# Nanobody substitutions against a bacterial carrier domain

The site on this bacterial carrier domain-containing protein posed a mixed chemical problem. Its helices expose methionine, isoleucine, valine and leucine side chains beside a group of glutamates, so a binder had to cover a greasy patch while leaving the nearby charges paired or in water.

Target sequence: MSEKIKKFVIHTIEKKGKLPNNCEIDSFNYIDSGYVDSMGIIKFVLNIEAEFEIELTESDMESPEFKTIGGLVNIIRKKITE

Starting nanobody (VHH): QVQLVESGGGVVQTGDSLMLSCTVSGHTLRNSVVGWFRQTPRKQREFVAAIYVRYNMTIYGNSVKGRFTVSRDNAKNMVYLRMNSLKPEDTAVYFCAVGSLYSYPGIQPGDYDYWGQGTQVTVSS

Here is the predicted structure of the unmutated complex.
Amino acid sequence: MSEKIKKFVIHTIEKKGKLPNNCEIDSFNYIDSGYVDSMGIIKFVLNIEAEFEIELTESDMESPEFKTIGGLVNIIRKKITE
Amino acid sequence: QVQLVESGGGVVQTGDSLMLSCTVSGHTLRNSVVGWFRQTPRKQREFVAAIYVRYNMTIYGNSVKGRFTVSRDNAKNMVYLRMNSLKPEDTAVYFCAVGSLYSYPGIQPGDYDYWGQGTQVTVSS
């Protein structure tokens, strides 16, 4: 489950360009690095919601965990198991 | 029946502030995008701002960024456009519009399903 979630997240982020080589994937801040910007974030969230049949909230998106790949994977996993 | 009613328009002076309201009936805004557009005679409708209501995320047109703010009141099913530092070039009829979040409406008028009748804002020099 978590591996499937992580693969999907990485694939969706990499539509804008490959992630840096040798980066710590789980701690990578895909928001502040510019891989997903303010207009792209809604489409990104909607793609996640559709793929995993979950609903993300304003509270989830305001969380510091949302900004990193590992944190986002944890948020998604928790929504699936709810 | 979905209806949108804009209010708060009027005549103001350069540098003034004004707040427009969009009251929505017959439709719950949680899964909606509310857009603000404006139009002068002989011009196409210009995108002003939008709010993705569920996420409280906003986008702004370049000509208004830093001066205008969109906000929501989910309990009243209303969206607001706060317009600061108004200029004569902001003179227009302002429309609110609603689209489904799931069709991913953005900055194009055609992305939106329901429209208000518009409210006139006139900024005198």
């Amino acid at each position: 489950m978590s591996e499937k979630i992580k693969k999907f997240v990485i694939h969706t982020i990499e539509k804008k360009g490959k992630l840096p080589n040798n980066c710590e994937i789980d701690s990578f801040n895909y928001i502040d690095s510019g891989y997903v910007d303010s207009m792209g974030i809604i489409k990104f969230v909607l793609n996640i919601e559709a793929e995993f049949e979950i609903e993300l909230t304003e509270s989830d998106m305001e969380s510091p965990e949302f900004k990193t790949i590992g944190g986002l994977v944890n948020i998604i996993r928790k929504k699936i198991t709810e | 029946q979905v209806q949108l009613v804009e209010s708060g328009g009027g005549v103001v002076q350069t540098g003034d502030s004004l707040m427009l309201s969009c009251t929505v009936s017959g439709h719950t805004l949680r899964n909606s995008v509310v857009g603000w557009f404006r139009q002068t005679p002989r011009k196409q409708r210009e995108f002003v701002a939008a709010i993705y209501v569920r996420y409280n995320m906003t986008i702004y047109g370049n000509s208004v960024k830093g001066r205008f703010t969109v906000s929501r009141d989910n309990a009243k099913n209303m969206v607001y456009l706060r317009m600061n530092s108004l200029k004569p070039e902001d003179t227009a009829v302002y429309f609110c519009a609603v689209g489904s979040l799931y069709s991913y409406p953005g900055i194009q008028p055609g992305d939106y399903d329901y429209w208000g009748q518009g409210t006139q804002v006139t900024v005198s020099s």

Nothing was measured in a lab: the structures and the verdict on every variant came from computational prediction. Numbering runs sequentially along each chain, with no antibody scheme.

In the starting model, the binder's CDR2 residues Tyr52, Tyr55, Met57 and Ile59 covered target Met39, Ile41, Ile42, Val45 and Met61. From CDR3, Leu101 and Tyr102 lay against target Leu46, and Tyr104 against target Ile42 and Lys43. Binder Arg30, Arg54 and Arg72 formed salt bridges with target Glu55, Glu49 and Glu58, respectively. All substitutions were in the binder, and each variant was built on and compared with the reference, the best design up to that point.

## Variant 1: Arg54→Gln, Tyr55→Met

This pair caused a large predicted loss. In the reference, Arg54 paired with target Glu49, while Tyr55 hydrogen-bonded to that glutamate and covered target Ile42, Val45 and Met61. The variant could not be placed reliably, possibly because both partners of Glu49 were replaced at once.

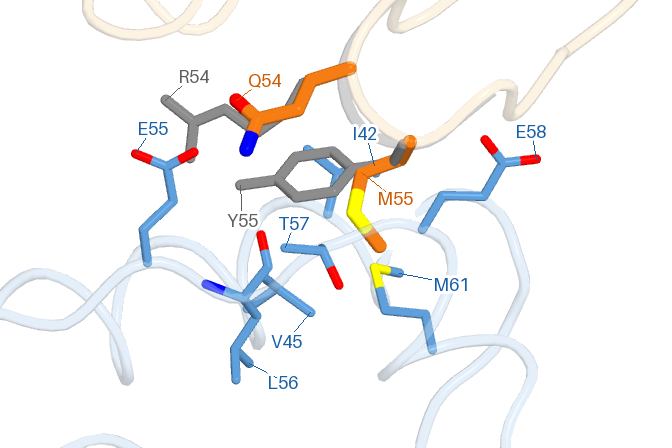
Tyr55→Met and Arg54→Gln laid onto the reference pose near target Ile42, Val45 and Glu55, with old side chains gray, new ones orange and target residues blue. These views use one predicted model apiece and draw its polar contacts as dashes; the text goes by what most predictions agree on, which may be fewer bonds.

## Variant 2: Arg30→His, Arg54→His, Tyr55→Lys, Asn56→Asp

Predicted binding was far weaker, and no dependable complex emerged. Histidine is mostly neutral, a poor substitute for the arginines that had paired with target Glu55 and Glu49. Aspartate also put a negative charge where Asn56 had hydrogen-bonded to target Glu58. Any of the four changes could have contributed.

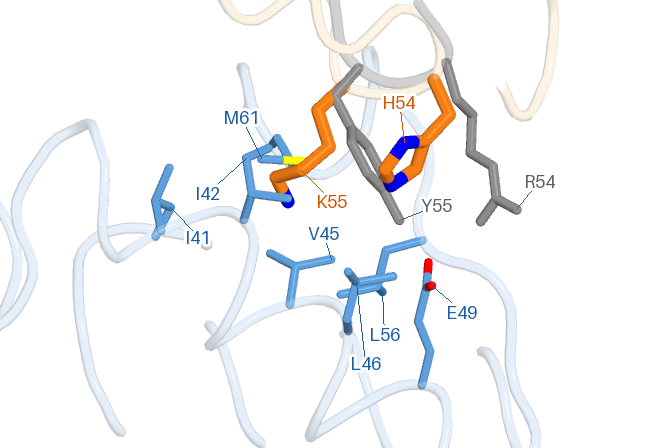
Tyr55→Lys and Arg54→His laid onto the reference pose near target Val45, Glu49 and Met61.

## Variant 3: Tyr55→Ser

Serine at position 55 was enough for a large predicted loss, leaving the binding mode uncertain. It keeps a hydroxyl but is probably too short to reach target Glu49 or to cover target Ile42, Val45 and Met61 as tyrosine had.

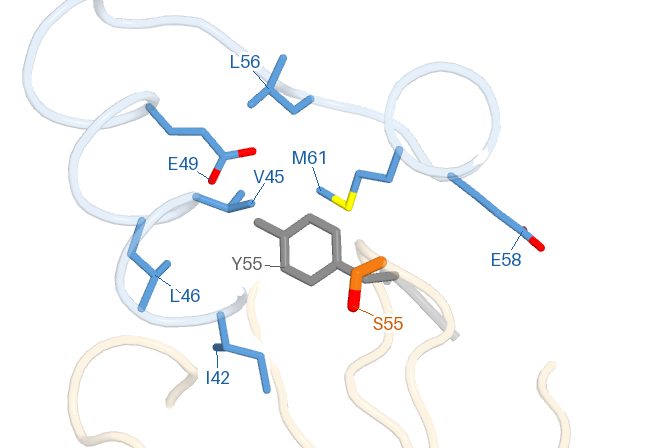
Tyr55→Ser with target Ile42, Val45, Glu49 and Met61.

## Variant 4: Tyr55→Leu

Leucine left predicted binding about the same and was not adopted. It kept contact with target Val45 and Met61 but gave up target Ile42 and the hydrogen bond to Glu49, while binder Arg54 gained a hydrogen bond to the backbone of target Leu56. Set beside serine, this suggested that nonpolar bulk mattered more here than a hydroxyl.

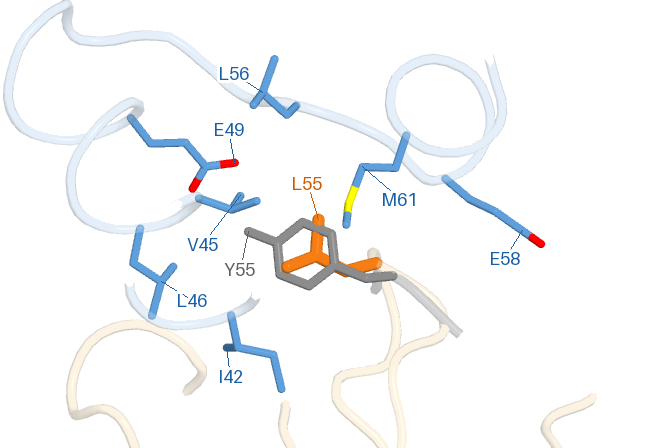
Tyr55→Leu with target Ile42, Val45, Glu49 and Met61.

## Variant 5: Leu101→Ile, Ile107→Leu

These isomer swaps made no appreciable predicted difference, so the reference stood. Ile101 only grazed target Leu46, where leucine had packed, and position 107 lost its faint contact with target Met39. Neither contact appeared essential.

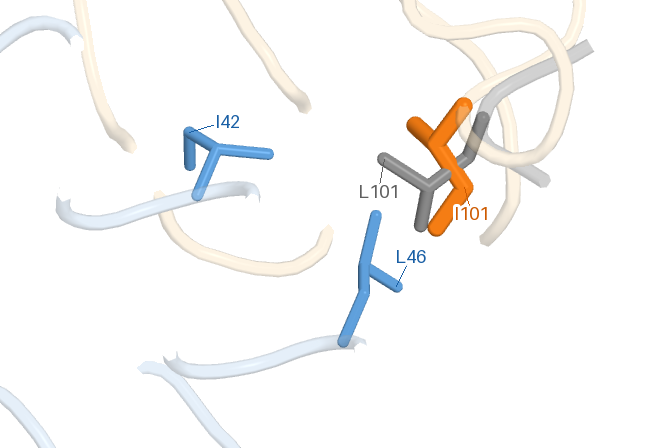
Leu101→Ile with target Ile42 and Leu46.

## Variant 6: Arg54→Tyr, Asn56→His, Ile59→Met, Tyr104→Val

The result was a large predicted loss, with no trustworthy placement. Arg54 and Asn56 had engaged target Glu49 and Glu58, while Ile59 and Tyr104 had contacted target Met39. Both the acidic and the hydrophobic parts of the site were thus affected, and their shares could not be separated.

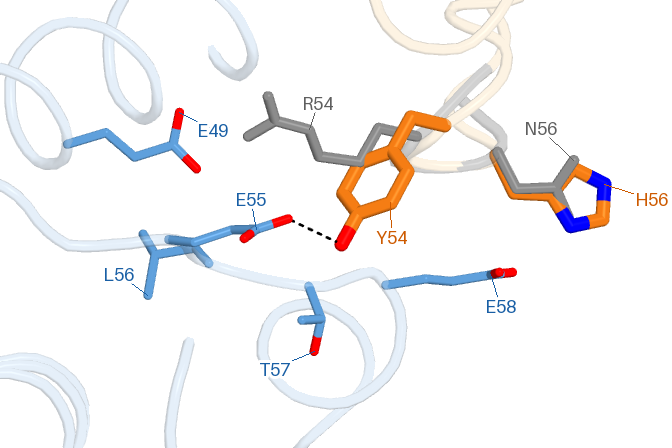
Arg54→Tyr and Asn56→His with target Glu49, Glu55 and Glu58.

## Variant 7: Tyr55→Asn, Ile59→Leu, Leu101→Met, Tyr104→Gly

Predicted binding weakened sharply, and the complex was poorly defined. Two rings that had rested on target Ile42 gave way to a small polar residue and to glycine. Asparagine may have shared serine's shortcoming at position 55, although it was not tested alone.

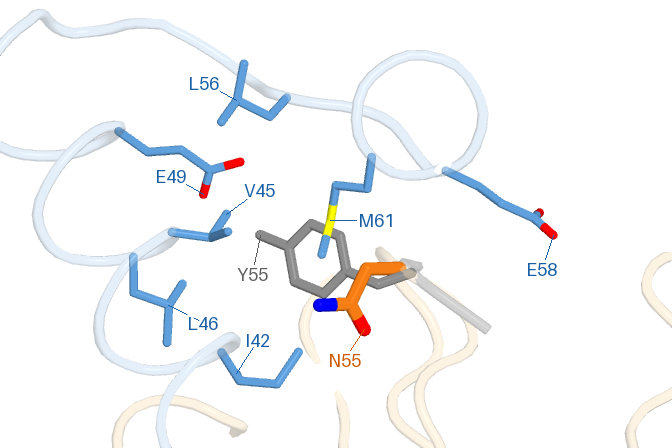
Tyr55→Asn laid onto the reference pose near target Ile42, Val45 and Met61.

## Variant 8: Arg54→Ser, Asn56→Ala, Tyr102→Ile, Tyr104→Asp

Together these produced a large predicted loss and no reliable structure. Serine cannot form Arg54's salt bridge to target Glu49, nor alanine a side-chain hydrogen bond to target Glu58. Asp104 would also bring a charge beside target Ile42, plausibly a further cost.

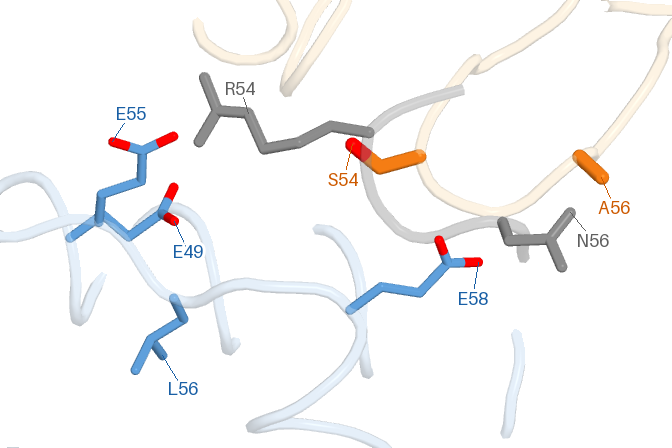
Arg54→Ser and Asn56→Ala with target Glu49, Glu55 and Glu58.

## Variant 9: Gly106→Pro

Proline in CDR3 gave a predicted gain, and this variant became the reference. Neither residue at 106 touched the target consistently. Elsewhere, binder Arg54 gained hydrogen bonds to the backbones of target Leu56 and Glu58, and binder Tyr55 traded target Ile42 for Leu46, which binder Leu101 released. Proline restricts backbone motion, so it may have acted through the loop's shape.

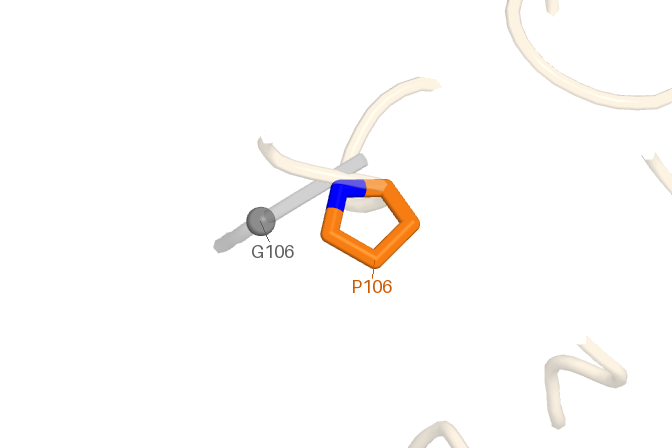
Gly106→Pro, with no target residue near enough to draw.

## Variant 10: Tyr102→Lys, Tyr104→Phe

Predicted binding was stronger, and both substitutions were carried forward. Phe104 replaced tyrosine's hydrogen bond to the backbone of target Met39 with packing against that residue, and still covered target Ile42, Lys43 and Leu46. Lys102 only brushed Leu46, where tyrosine had packed. Its charge might suit this acidic site, but it formed no salt bridge, and neither change was isolated.

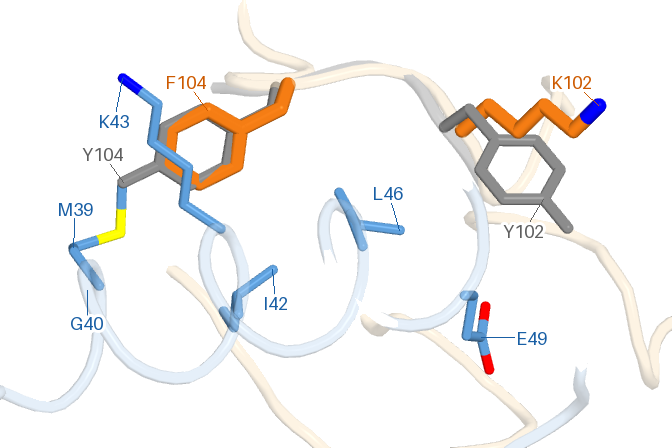
Tyr104→Phe and Tyr102→Lys with target Met39, Ile42, Lys43 and Leu46.

## Variant 11: Met57→Ile, Lys102→Tyr, Phe104→Tyr, Asp111→Glu

This set brought a predicted loss. Ile57 reached the same residues as methionine, Tyr102 regained target Leu46 as Tyr104 lost it, and Glu111 stayed off the interface. Binder Ile59 and Pro106 even added packing on target Ser38 and Met39, so the contacts did not explain the result.

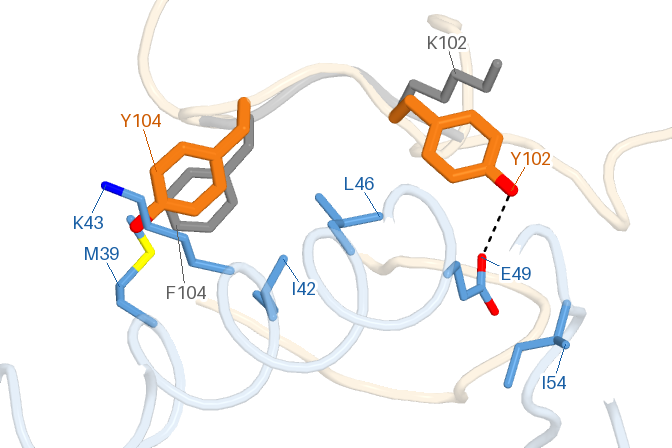
Phe104→Tyr and Lys102→Tyr with target Met39, Ile42, Lys43 and Leu46.

## Variant 12: Asn31→Leu

With this single CDR1 substitution, predicted binding was far weaker and the pose uncertain. Asn31 had only skimmed target Glu55, too little to account for the effect. Leucine may have been unwelcome beside a carboxylate, or asparagine may have supported the loop.

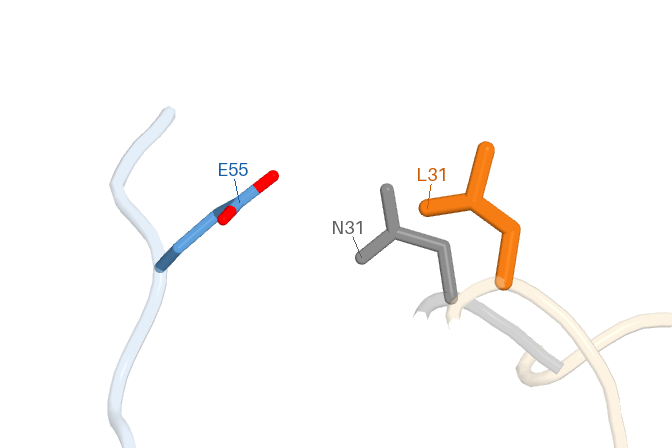
Asn31→Leu with target Glu55.

## Variant 13: Thr58→Ala, Ser103→Thr, Pro106→Ala, Ile107→Gly

Predicted binding was essentially unchanged, and the reference was kept. Of these positions only 103 touched the target, lightly at Leu46 both before and after. Binder Ile59 lost its packing on target Ile42. In this combination, at least, alanine could stand in for Pro106.

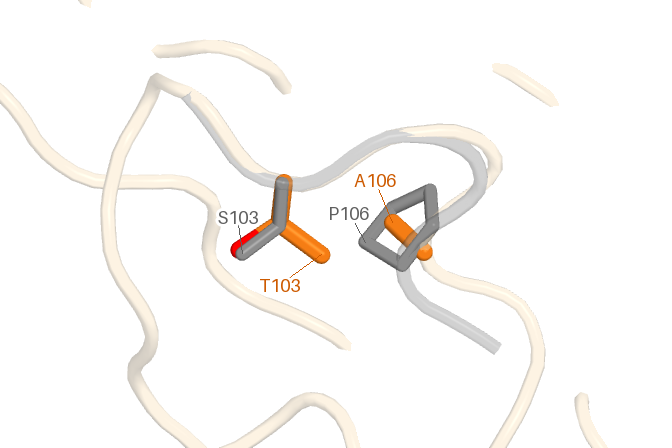
Ser103→Thr and Pro106→Ala, with no target residue near enough to draw.

## Variant 14: Tyr55→Leu, Met57→Phe, Phe104→Tyr, Asp111→Glu

These four yielded a predicted gain and all entered the reference. Leu55 gave up target Leu46 and Glu49 and sat against target Val45, Leu56, Thr57 and Met61. Phe57 kept methionine's contacts with target Ile41, Ile42 and Met61 and added Ser38. Tyr104 retained phenylalanine's partners, and Glu111 had no stable contact. Binder Pro106 now reached target Met39, while binder Arg54 left target Thr57.

The broad ring at 57 was a plausible contributor, since Leu55 alone had been neutral on an earlier reference, but no variant isolated it.

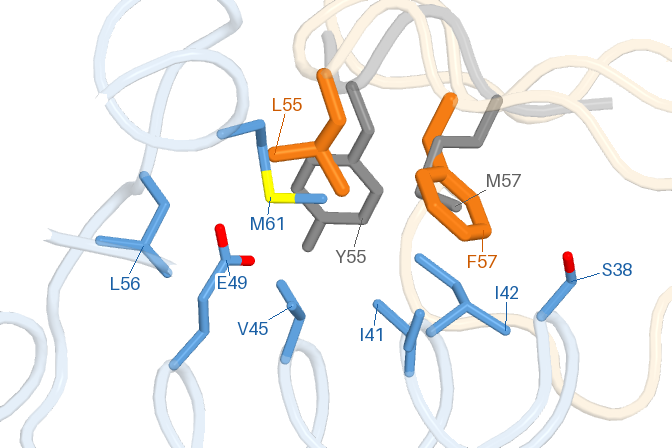
Tyr55→Leu and Met57→Phe with target Ser38, Ile41, Ile42, Val45 and Met61.

## Variant 15: Pro106→Ile

Isoleucine led to a large predicted loss. Position 106 no longer met target Met39, binder Phe57 lost target Ser38, and binder Arg54 lost both a salt bridge to target Glu55 and its backbone hydrogen bond with target Glu58. Such scattered effects suggested that a bulky residue here altered how the loops sat.

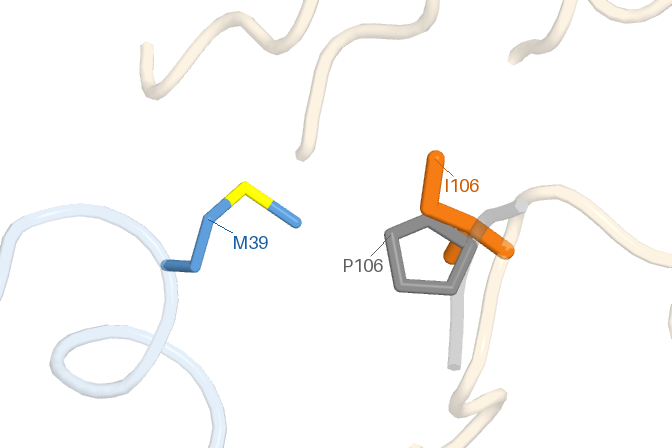
Pro106→Ile with target Met39.

## Variant 16: Tyr52→Trp, Arg54→Gly, Thr58→Asn, Lys102→Arg

Predicted binding fell steeply, with no credible pose. Glycine removed the side chain bridging target Glu49 and Glu55, and tryptophan may have crowded the space Tyr52 occupied against target Ile42 and Leu46. Positions 58 and 102 had made only marginal contact.

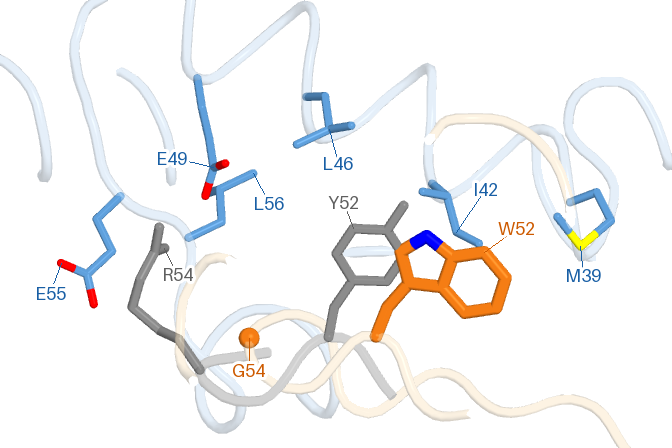
Arg54→Gly and Tyr52→Trp with target Ile42, Leu46, Glu49 and Glu55.

## Variant 17: Leu55→Tyr, Phe57→Ile, Pro106→Ala, Glu111→Asp

Here predicted binding was weaker. Tyr55 recovered its hydrogen bond to target Glu49, but Ile57 lost target Ser38 and Ile41, Ala106 lost target Met39, and binder Arg54 no longer paired with target Glu55. Position 111 remained off the interface. The restored bond apparently did not offset these losses.

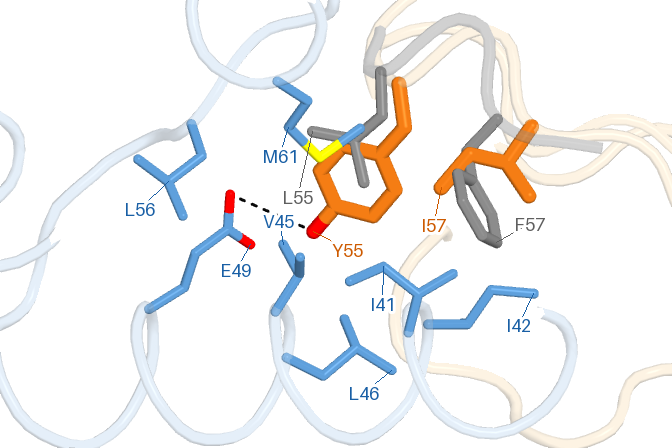
Leu55→Tyr and Phe57→Ile with target Ile41, Ile42, Glu49 and Met61.

## Variant 18: Leu55→Phe, Pro106→Phe

Two phenylalanines caused a large predicted loss, and the binder shifted on the site. Phe55 gained target Ile42 but left target Leu56 and Thr57, while Phe106 lost target Met39. Binder Arg54 and Asn56 both lost hydrogen bonds to target Glu58. Bulk at 106 may again have been harmful, though Phe55 could also have contributed.

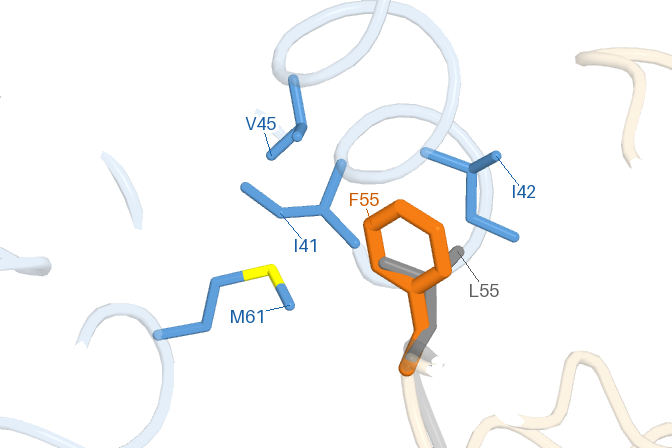
Leu55→Phe, with the old binder laid onto the new pose, near target Ile41, Ile42, Val45 and Met61.

## Final design: Tyr55→Leu, Met57→Phe, Tyr102→Lys, Gly106→Pro, Asp111→Glu

Variant 14 was the best overall, with a confidently modelled interface and far stronger predicted binding than the starting nanobody.

Final sequence: QVQLVESGGGVVQTGDSLMLSCTVSGHTLRNSVVGWFRQTPRKQREFVAAIYVRLNFTIYGNSVKGRFTVSRDNAKNMVYLRMNSLKPEDTAVYFCAVGSLKSYPPIQPGEYDYWGQGTQVTVSS

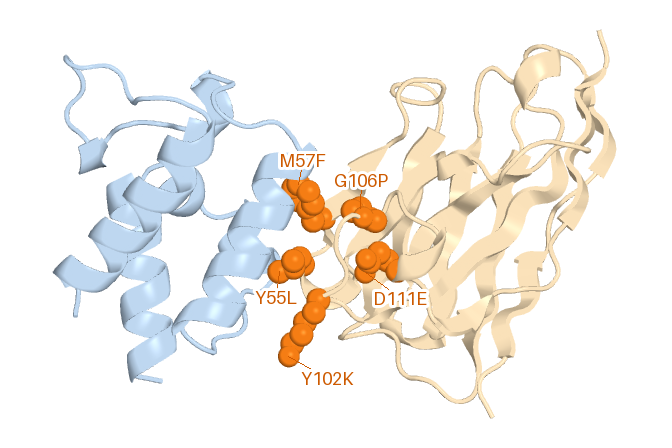
The final complex, with the target pale blue, the binder pale orange and side chains that differ from the start as orange spheres.

## What this target wants from a binder

The predictions favored a hydrophobic face built mainly from CDR2. Binder position 55 suited leucine or tyrosine against target Val45 and Met61. The best combination placed Phe57 over target Ile41 and Ile42, alongside binder Tyr52 and Ile59, and an aromatic residue at 104 across target Met39, Ile42, Lys43 and Leu46. Proline was favored at 106, with alanine tolerated in one combination.

For the target's glutamates, the favored designs kept binder Arg30, Arg54, Asn56 and Arg72. Every variant replacing Arg54 showed a large predicted loss, although each carried other substitutions too. The predictions also argued against small polar residues at 55, bulky residues at 106, leucine at 31 and, less directly, removal of the ring at 104.